# Editing a nanobody against a Campylobacter Rha family regulator

The target was an Rha family transcriptional regulator from Campylobacter sp., possibly a single domain of it.

Target sequence: MSKFIVEYDGTPSVSHTIIAQNTDNEVSSVKRLIDNHLSDFEEFGVLGFEIVKPLNTELGGRPSKIYYLNKPQATLLLA

Starting nanobody, numbered sequentially along the chain: DVQLVESGGGSVQAGGSLRLSCAASGKTDSLYLMGWFRQAPGKEREGVAAGTTGSGFTYYADSVKGRFTVSLDNAENTVYLQMNSLKPEDTALYYCAASERGPFNPFPPKNWDYWGQGTQVTVSS

The predicted pose of the binder on its target:
């Protein structure tokens, strides 16, 4: 079992941030790919995500969306 | 919070059509899913159809595919269910639901945050 697989809503998944790190891509570039092709990923299930706020909001950080992809969604992203 | 108000229920004969509407009000900017569930007497609540507020992608239970169409009007925060070719087994209390979460499977009721009071649909043979 890969240490990068986590359970999201009862389903084995992987975050887009882990995928970016393990493919030597920028996290923002991977997220943008998902954001620009939502319906392609949604074909394999409703997109899972969390909204994560910055640790220190005084620095002006925006909440960020972390996608959790099931197996077919992750396969699509890597193709 | 979010409040959901259904309308459009009623009685029709088999083969007929009905269109349900559900207006959302309150803190609606964070909603990701809107959709419809139903509960027939003696049965558990089941998912019927759902749509995503962003891309408008839709999901249908097998029993309604090709007959029902869910659609969203994001400007009005309203979800619709067009029900065609109605059958007596479609008789149920229909609930509007909405969620801020993105579950992989939208059909379990536990994955939905907000619920309406329901509108009755009765299909006679």
């Amino acid at each position: 079992m890969s240490k990068f697989i986590v359970e999201y809503d009862g389903t084995p998944s992987v975050s887009h941030t882990i995928i970016a790190q393990n493919t030597d891509n920028e996290v923002s570039s991977v997220k943008r790919l998902i954001d620009n092709h939502l319906s392609d990923f949604e074909e394999f299930g409703v997109l899972g995500f969390e909204i994560v706020k910055p640790l220190n909001t005084e620095l002006g950080g925006r909440p960020s969306k972390i996608y959790y992809l099931n197996k077919p969604q992750a396969t699509l992203l890597l193709a | 919070d979010v409040q959901l108000v259904e309308s459009g229920g009623g009685s029709v004969q088999a083969g007929g059509s009905l269109r349900l509407s559900c207006a959302a009000s309150g803190k609606t900017d964070s909603l990701y899913l809107m959709g419809w569930f139903r509960q027939a007497p003696g049965k558990e609540r089941e998912g019927v159809a759902a749509g995503t507020t962003g891309s408008g992608f839709t999901y249908y239970a097998d029993s309604v595919k090709g007959r029902f169409t869910v659609s969203l009007d994001n400007a009005e925060n309203t979800v619709y269910l067009q029900m065609n070719s109605l059958k007596p087994e479609d008789t149920a209390l229909y609930y509007c639901a909405a969620s801020e979460r993105g579950p992989f499977n939208p059909f379990p009721p536990k994955n939905w945050d907000y619920w309406g009071q329901g509108t009755q649909v009765t299909v006679s043979s």

Every structure here was computed, and every binding outcome was predicted from those structures rather than measured.

## Step 1: L33F, F104W and N111D

The sequence containing L33F, F104W and N111D was predicted to bind more loosely than the starting design, which remained the template. Binder F104, in CDR3, had nestled among target Y8, T11, S13, Y68, L69 and N70, while L33 in CDR1 rested on target V46. Both changes added bulk at existing contacts, and N111D put a negative charge near target D9. Crowding or repulsion could explain the loss, but the variant had no reliable pose and the three changes could not be separated.

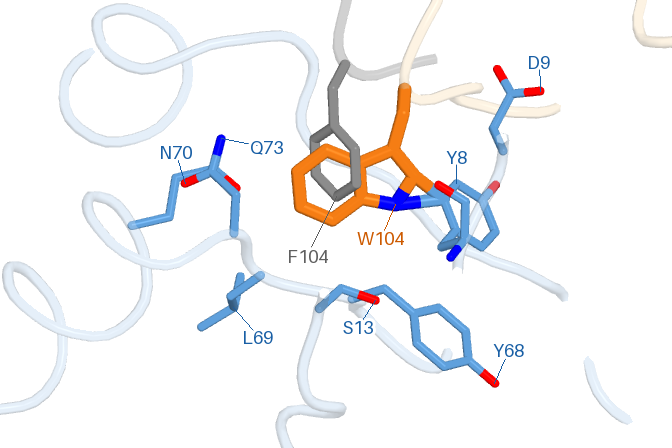
Binder F104W near target Y8, S13, Y68 and N70, with the old side chain in gray, the new one in orange and target residues in blue. Only one of the repeated predictions is pictured each time, with dashes for its possible hydrogen bonds; some don't hold up in repeat predictions, and the text doesn't count them.

## Step 2: S55V

For binding to the target, S55V was predicted to be harmful. Binder S55, in CDR2, had sat against target S39 and hydrogen bonded to target E42. Valine has no hydroxyl to offer a carboxylate, and its branched shape needs more room. The model could no longer place the binder with confidence, which suggested that this small polar contact mattered.

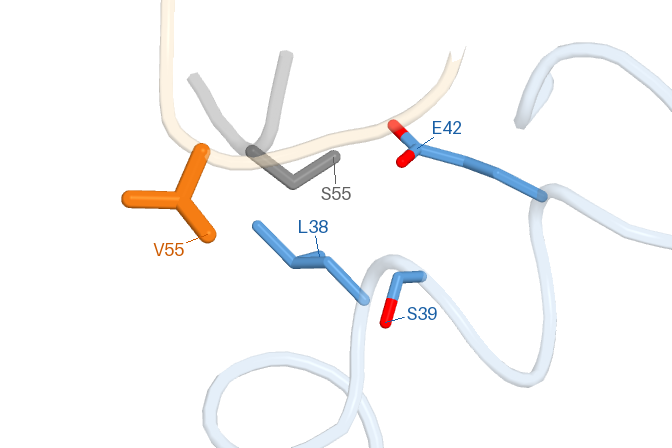
Binder S55V, overlaid on the template's pose, beside target L38, S39 and E42.

## Step 3: F57N

Honestly, the F57N mutant looked like a wash in the prediction, and it was not kept. The CDR2 phenylalanine had lain across target S39, E42 and E43, a polar stretch for such a greasy ring. Asparagine stayed against E42 and made hydrogen bonds to it and to the S39 backbone.

Elsewhere, binder G102 gained a backbone hydrogen bond with target F49, and binder K110 formed a salt bridge with target D9. However, binder Y59 lost its bonds to the backbone of target G45 and V46, so gains and losses may have cancelled.

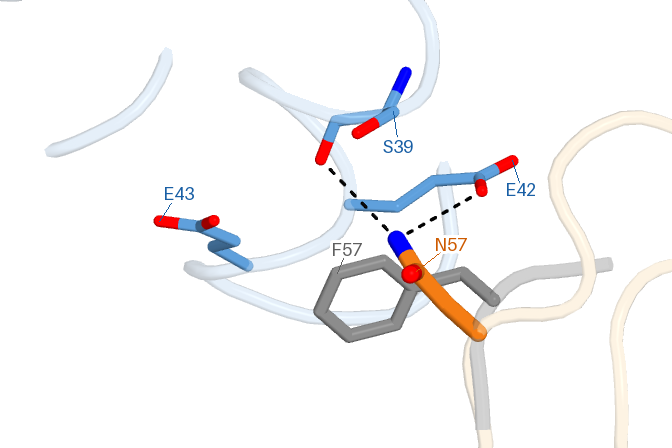
Binder F57N beside target S39, E42 and E43.

## Step 4: F104Y and P106M

With F104Y and P106M introduced, the predicted affinity fell, and no dependable pose emerged. Tyrosine added a hydroxyl to the ring lodged near target Y8 and T11, and a buried hydroxyl is costly without a partner. Methionine replaced a proline that had leaned on target V46 and probably stiffened CDR3. Either change could have been responsible.

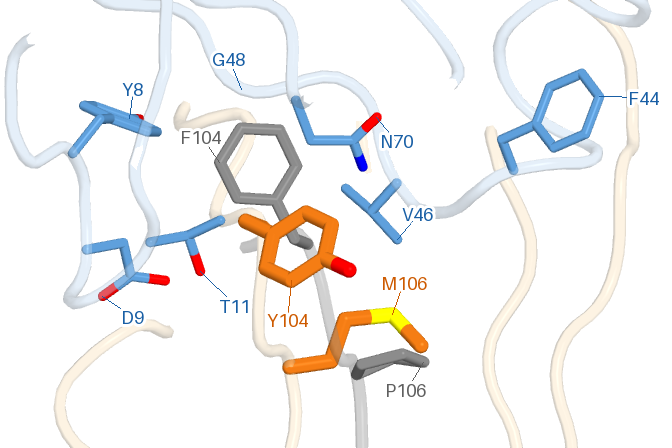
Binder F104Y and P106M with target Y8, T11, V46 and N70.

## Step 5: G54V

The sequence containing G54V was predicted to bind about as tightly as the template, so it was set aside. Glycine at this CDR2 position had made no consistent contact, whereas valine reached target L38, a natural hydrophobic partner. Binder Y32 also settled against target E42 and L47, and binder S55 bonded to the target S39 backbone. Possibly offsetting this, binder Y59 let go of target G45, and binder F104 lost its backbone hydrogen bond with target V46.

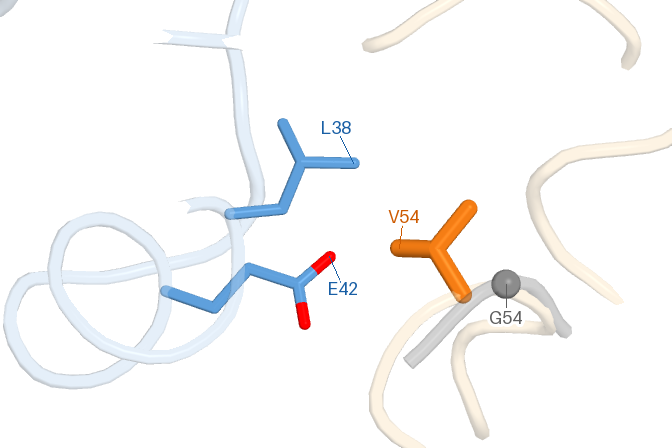
Binder G54V next to target L38 and E42.

## Step 6: G102M

For predicted binding, G102M was harmful. Binder G102, in CDR3, had hydrogen bonded to target Y8 through its backbone. Methionine retains those backbone atoms, but adds a long side chain and disfavors some turns that glycine makes easily. The variant's pose was uncertain, so my inference is that the loop needed glycine's small size or flexibility to approach the target.

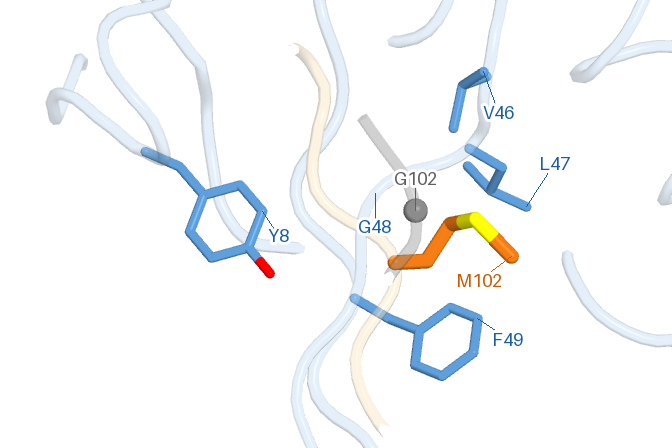
Binder G102M among target Y8, L47, G48 and F49.

## Step 7: Y32H, Y59H and E100M

The Y32H, Y59H and E100M mutant looked like a step backward in the model, with no trustworthy pose. Binder Y32, in CDR1, had covered target V46 and F49 while hydrogen bonding to E42 and the L47 backbone. Binder Y59, in CDR2, had bonded to the target backbone at E42, G45 and V46. Histidine is shorter and may have fallen short of those partners. Binder E100 had only grazed target F49, making the tyrosines the likelier suspects, though no change was tested alone.

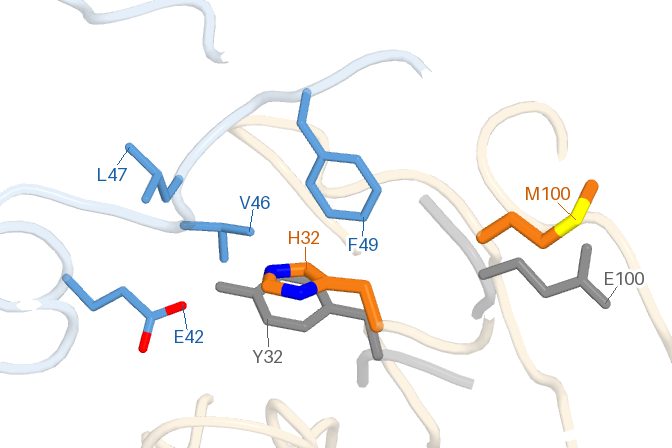
Binder Y32H and E100M near target E42, V46, L47 and F49.

## Step 8: F57Q and G102A

With F57Q and G102A introduced, the computed affinity fell, and the binder's placement became unreliable. Glutamine removed the ring that had covered target S39, E42 and E43, although another amide had been tolerated there in step 3. Alanine added only a methyl group where binder G102 approached target Y8. Together with step 6, this hinted that position 102 had little tolerance for a side chain, but F57Q could also have contributed.

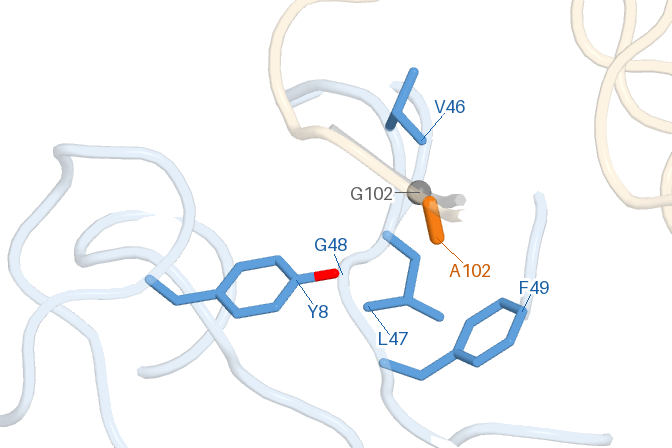
Binder G102A among target Y8, L47, G48 and F49.

## Step 9: L33T

The sequence containing L33T was predicted to bind more loosely. Binder L33 had made a simple hydrophobic contact with target V46, and threonine is both shorter and more polar. With no convincing pose to inspect, I would guess that it covered V46 poorly or gave less support to the neighboring binder loops.

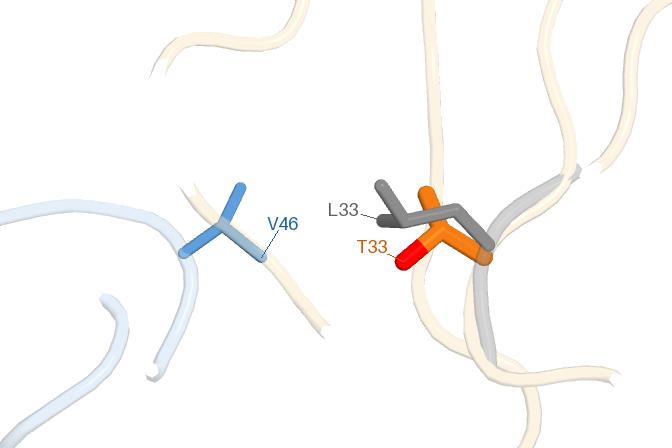
Binder L33T, superimposed on the template's pose, beside target V46.

## Step 10: G54V and S99T

For binding to the target, G54V with S99T was predicted to be beneficial, and this variant became the template. Binder V54 again reached target L38, and binder G102 gained a backbone hydrogen bond with target F49. Neither serine nor threonine at CDR3 position 99 made steady contact with the target.

Since G54V alone had been neutral, S99T seemed to contribute, either by itself or together with the valine. The branched threonine may have steadied the base of CDR3, but the contacts did not show how it helped.

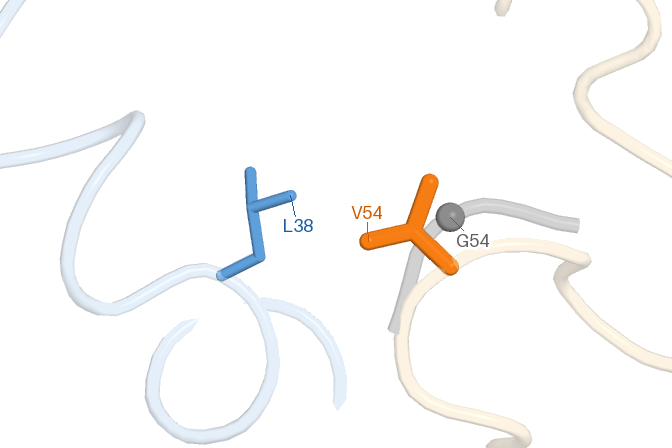
Binder G54V against target L38.

## Step 11: T52N and F104L

Honestly, the T52N and F104L mutant looked like a big step backward in the prediction. Binder T52, in CDR2, had pressed against target E42 and hydrogen bonded to it, and asparagine would present its polar atoms in different places. Leucine kept position 104 hydrophobic but gave up the flat ring that had fitted among target Y8, T11, S13, G48 and Y68. Both changes disturbed established contacts, and no reliable pose remained to tell which mattered more.

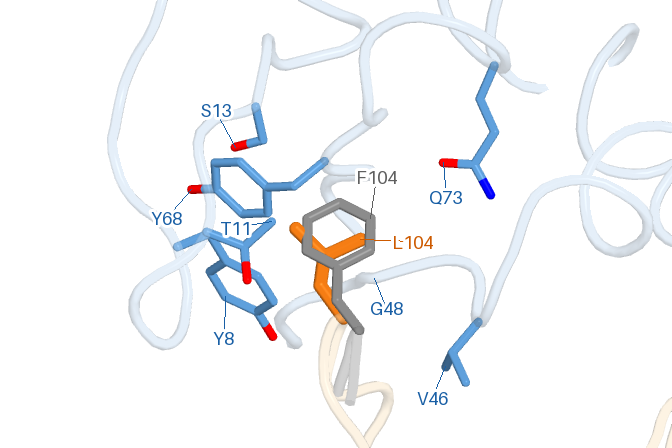
Binder F104L surrounded by target Y8, T11, S13, G48 and Y68.

## Step 12: Y32S, S55N and E100N

With Y32S, S55N and E100N introduced, the predicted affinity fell sharply, and the pose was left in doubt. Serine at binder position 32 could hardly replace tyrosine's cover over target V46 and F49, or reach the same hydrogen bond partners. S55N put a larger group beside target S39 and E42, while E100N altered a residue that only brushed target F49. Two of the changes affected partners of E42, a plausible but unproven cause.

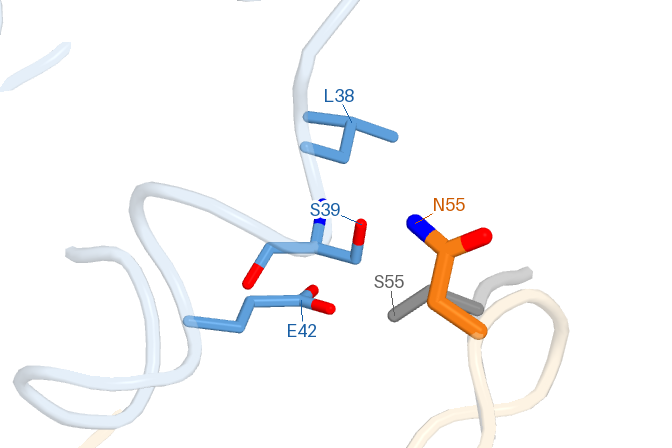
Binder S55N, overlaid on the template's pose, near target L38, S39 and E42.

## Step 13: V54H

The sequence containing V54H was predicted to bind more loosely and could not be placed confidently. The binder's valine had rested on target L38, and histidine brought a larger, more polar ring to that spot. Because even glycine had been tolerated here, awkward bulk or polarity seemed a better explanation than the lost contact alone.

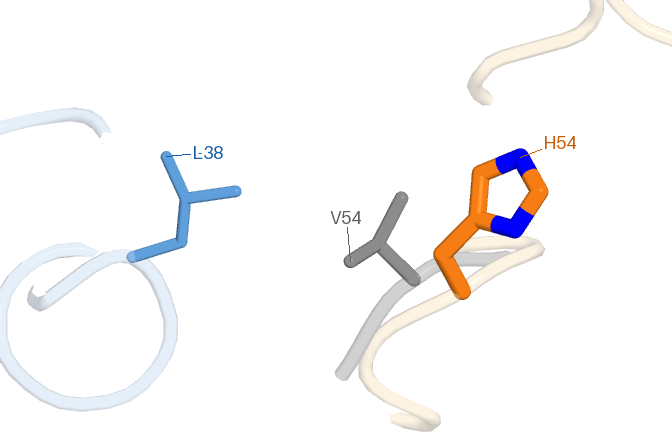
Binder V54H beside target L38.

## Step 14: T52R

For predicted binding, T52R was very harmful. Arginine might seem a good partner for target E42, but the compact binder T52 was already touching that glutamate and hydrogen bonding to it. A much longer side chain probably had nowhere to go without pushing the surfaces apart. The variant gave no dependable pose, so that crowding remained an inference.

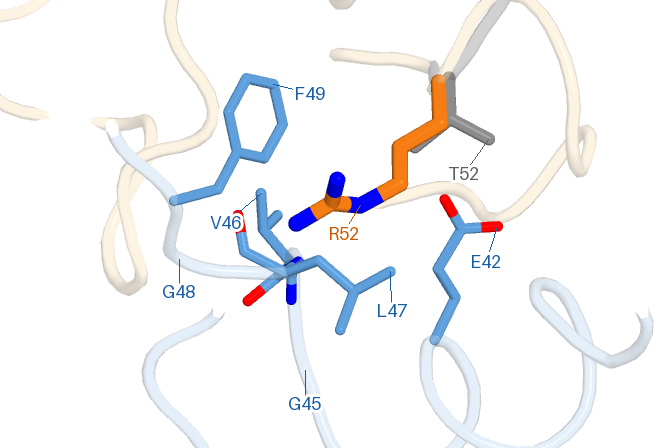
Binder T52R, superimposed on the template's pose, near target E42, G45, V46 and L47.

## Step 15: F57N

This time the F57N mutant looked like an improvement in the model, and it became the template. As in step 3, asparagine traded the ring's broad contact for hydrogen bonds to target E42 and the S39 backbone. Binder S55 also gained a bond to that backbone.

Binder Y59 again lost its bond to the target V46 backbone, but this time no bond to G45 was lost. That smaller cost may explain why the same change fared better alongside V54 and T99.

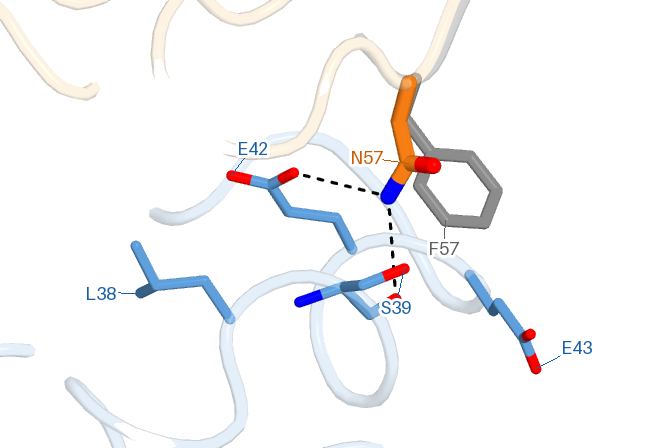
Binder F57N with target L38, S39, E42 and E43.

## Step 16: E100K, P103W and W112Y

With E100K, P103W and W112Y introduced in CDR3, the predicted affinity rose sharply, and all three were carried forward. Binder P103 had only skimmed target D9, V46 and L47. Tryptophan lay against Y8 and D9 and formed a backbone hydrogen bond with L47. Unlike proline, it has a backbone NH to donate, as well as a broad ring.

Binder K100 only brushed target F49 and I51, though its positive charge may have suited the nearby target E50. Position 112 made no steady contact before or after. Elsewhere, binder Y32 closed onto target L47, while binder V54 and S55 gained contacts with target E42, and S55 and N57 released target S39. P103W offered the clearest explanation, but the gain belonged to the trio.

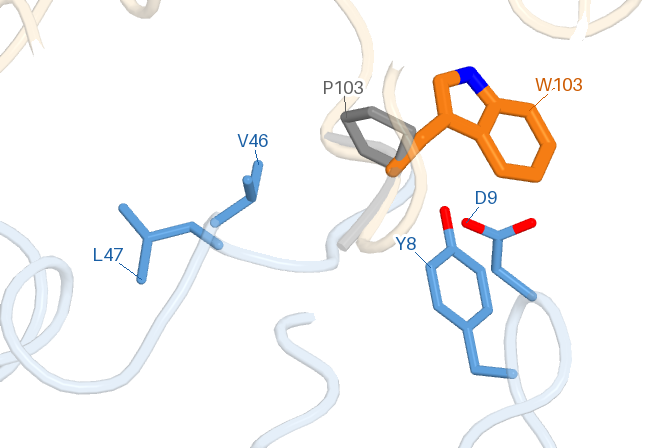
Binder P103W with target Y8, D9, V46 and L47.

## Step 17: Y32F, L33S and N111R

The sequence containing Y32F, L33S and N111R was predicted to bind far more loosely, with no reliable pose. Y32F kept the binder's ring but removed the hydroxyl that had bonded to target E42 and the L47 backbone. L33S stripped hydrophobic cover from target V46, echoing step 9. Arginine at 111 could in principle pair with target D9, but any benefit was hidden in the combined result.

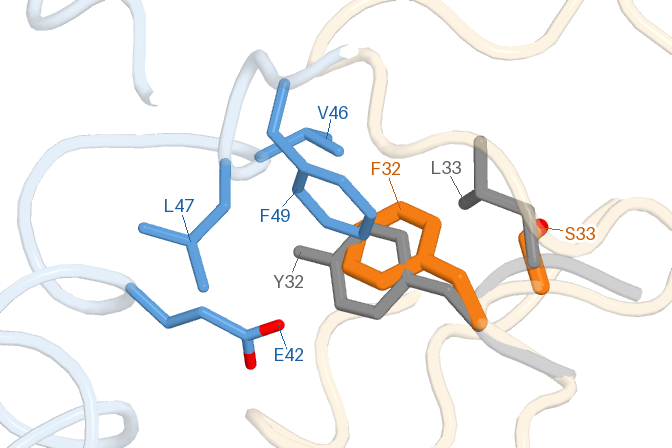
Binder Y32F and L33S, overlaid on the template's pose, near target E42, V46, L47 and F49.

## The resulting design and the target's preferences

The best design came from step 16 and carried G54V, F57N, S99T, E100K, P103W and W112Y. It was predicted to bind far better than the starting nanobody, with a confidently modelled interface.

Final sequence: DVQLVESGGGSVQAGGSLRLSCAASGKTDSLYLMGWFRQAPGKEREGVAAGTTVSGNTYYADSVKGRFTVSLDNAENTVYLQMNSLKPEDTALYYCAATKRGWFNPFPPKNYDYWGQGTQVTVSS

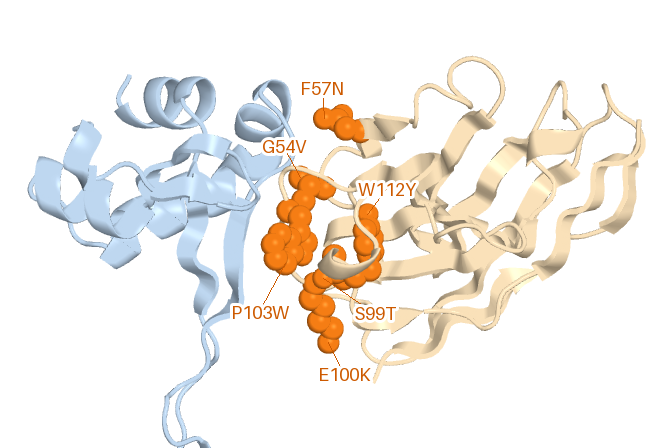
The whole final complex, with the target in pale blue, the binder in pale orange and side chains that differ from the start as orange spheres.

Around target E42, the predictions favored hydrogen bond donors: tyrosine at binder position 32 and compact polar residues at 52, 55 and 57, with N57 helping only in the later template. Beside them, binder L33 and Y59 covered target V46, and the small hydrophobic V54 met target L38.

In CDR3, the predictions favored glycine at 102 and tryptophan at 103, whose backbones bonded with target F49 and L47, followed by phenylalanine at 104 among target Y8, T11, S13 and Y68. Binder R101 formed a salt bridge with target E50, and the backbone of binder F104 and N105 bonded to target D9. T99, K100 and Y112 arrived only in combinations, so their individual value stayed uncertain.

The single changes argued against a long side chain at binder position 52 or 102, a bulky polar one at 54, a hydrophobic one at 55, and a short polar one at 33. Every variant that replaced Y32, Y59 or F104 was also predicted to bind worse, though always with other changes present. Overall, the predictions favored preserving those close fits and adding contact where the binder had only skimmed the target.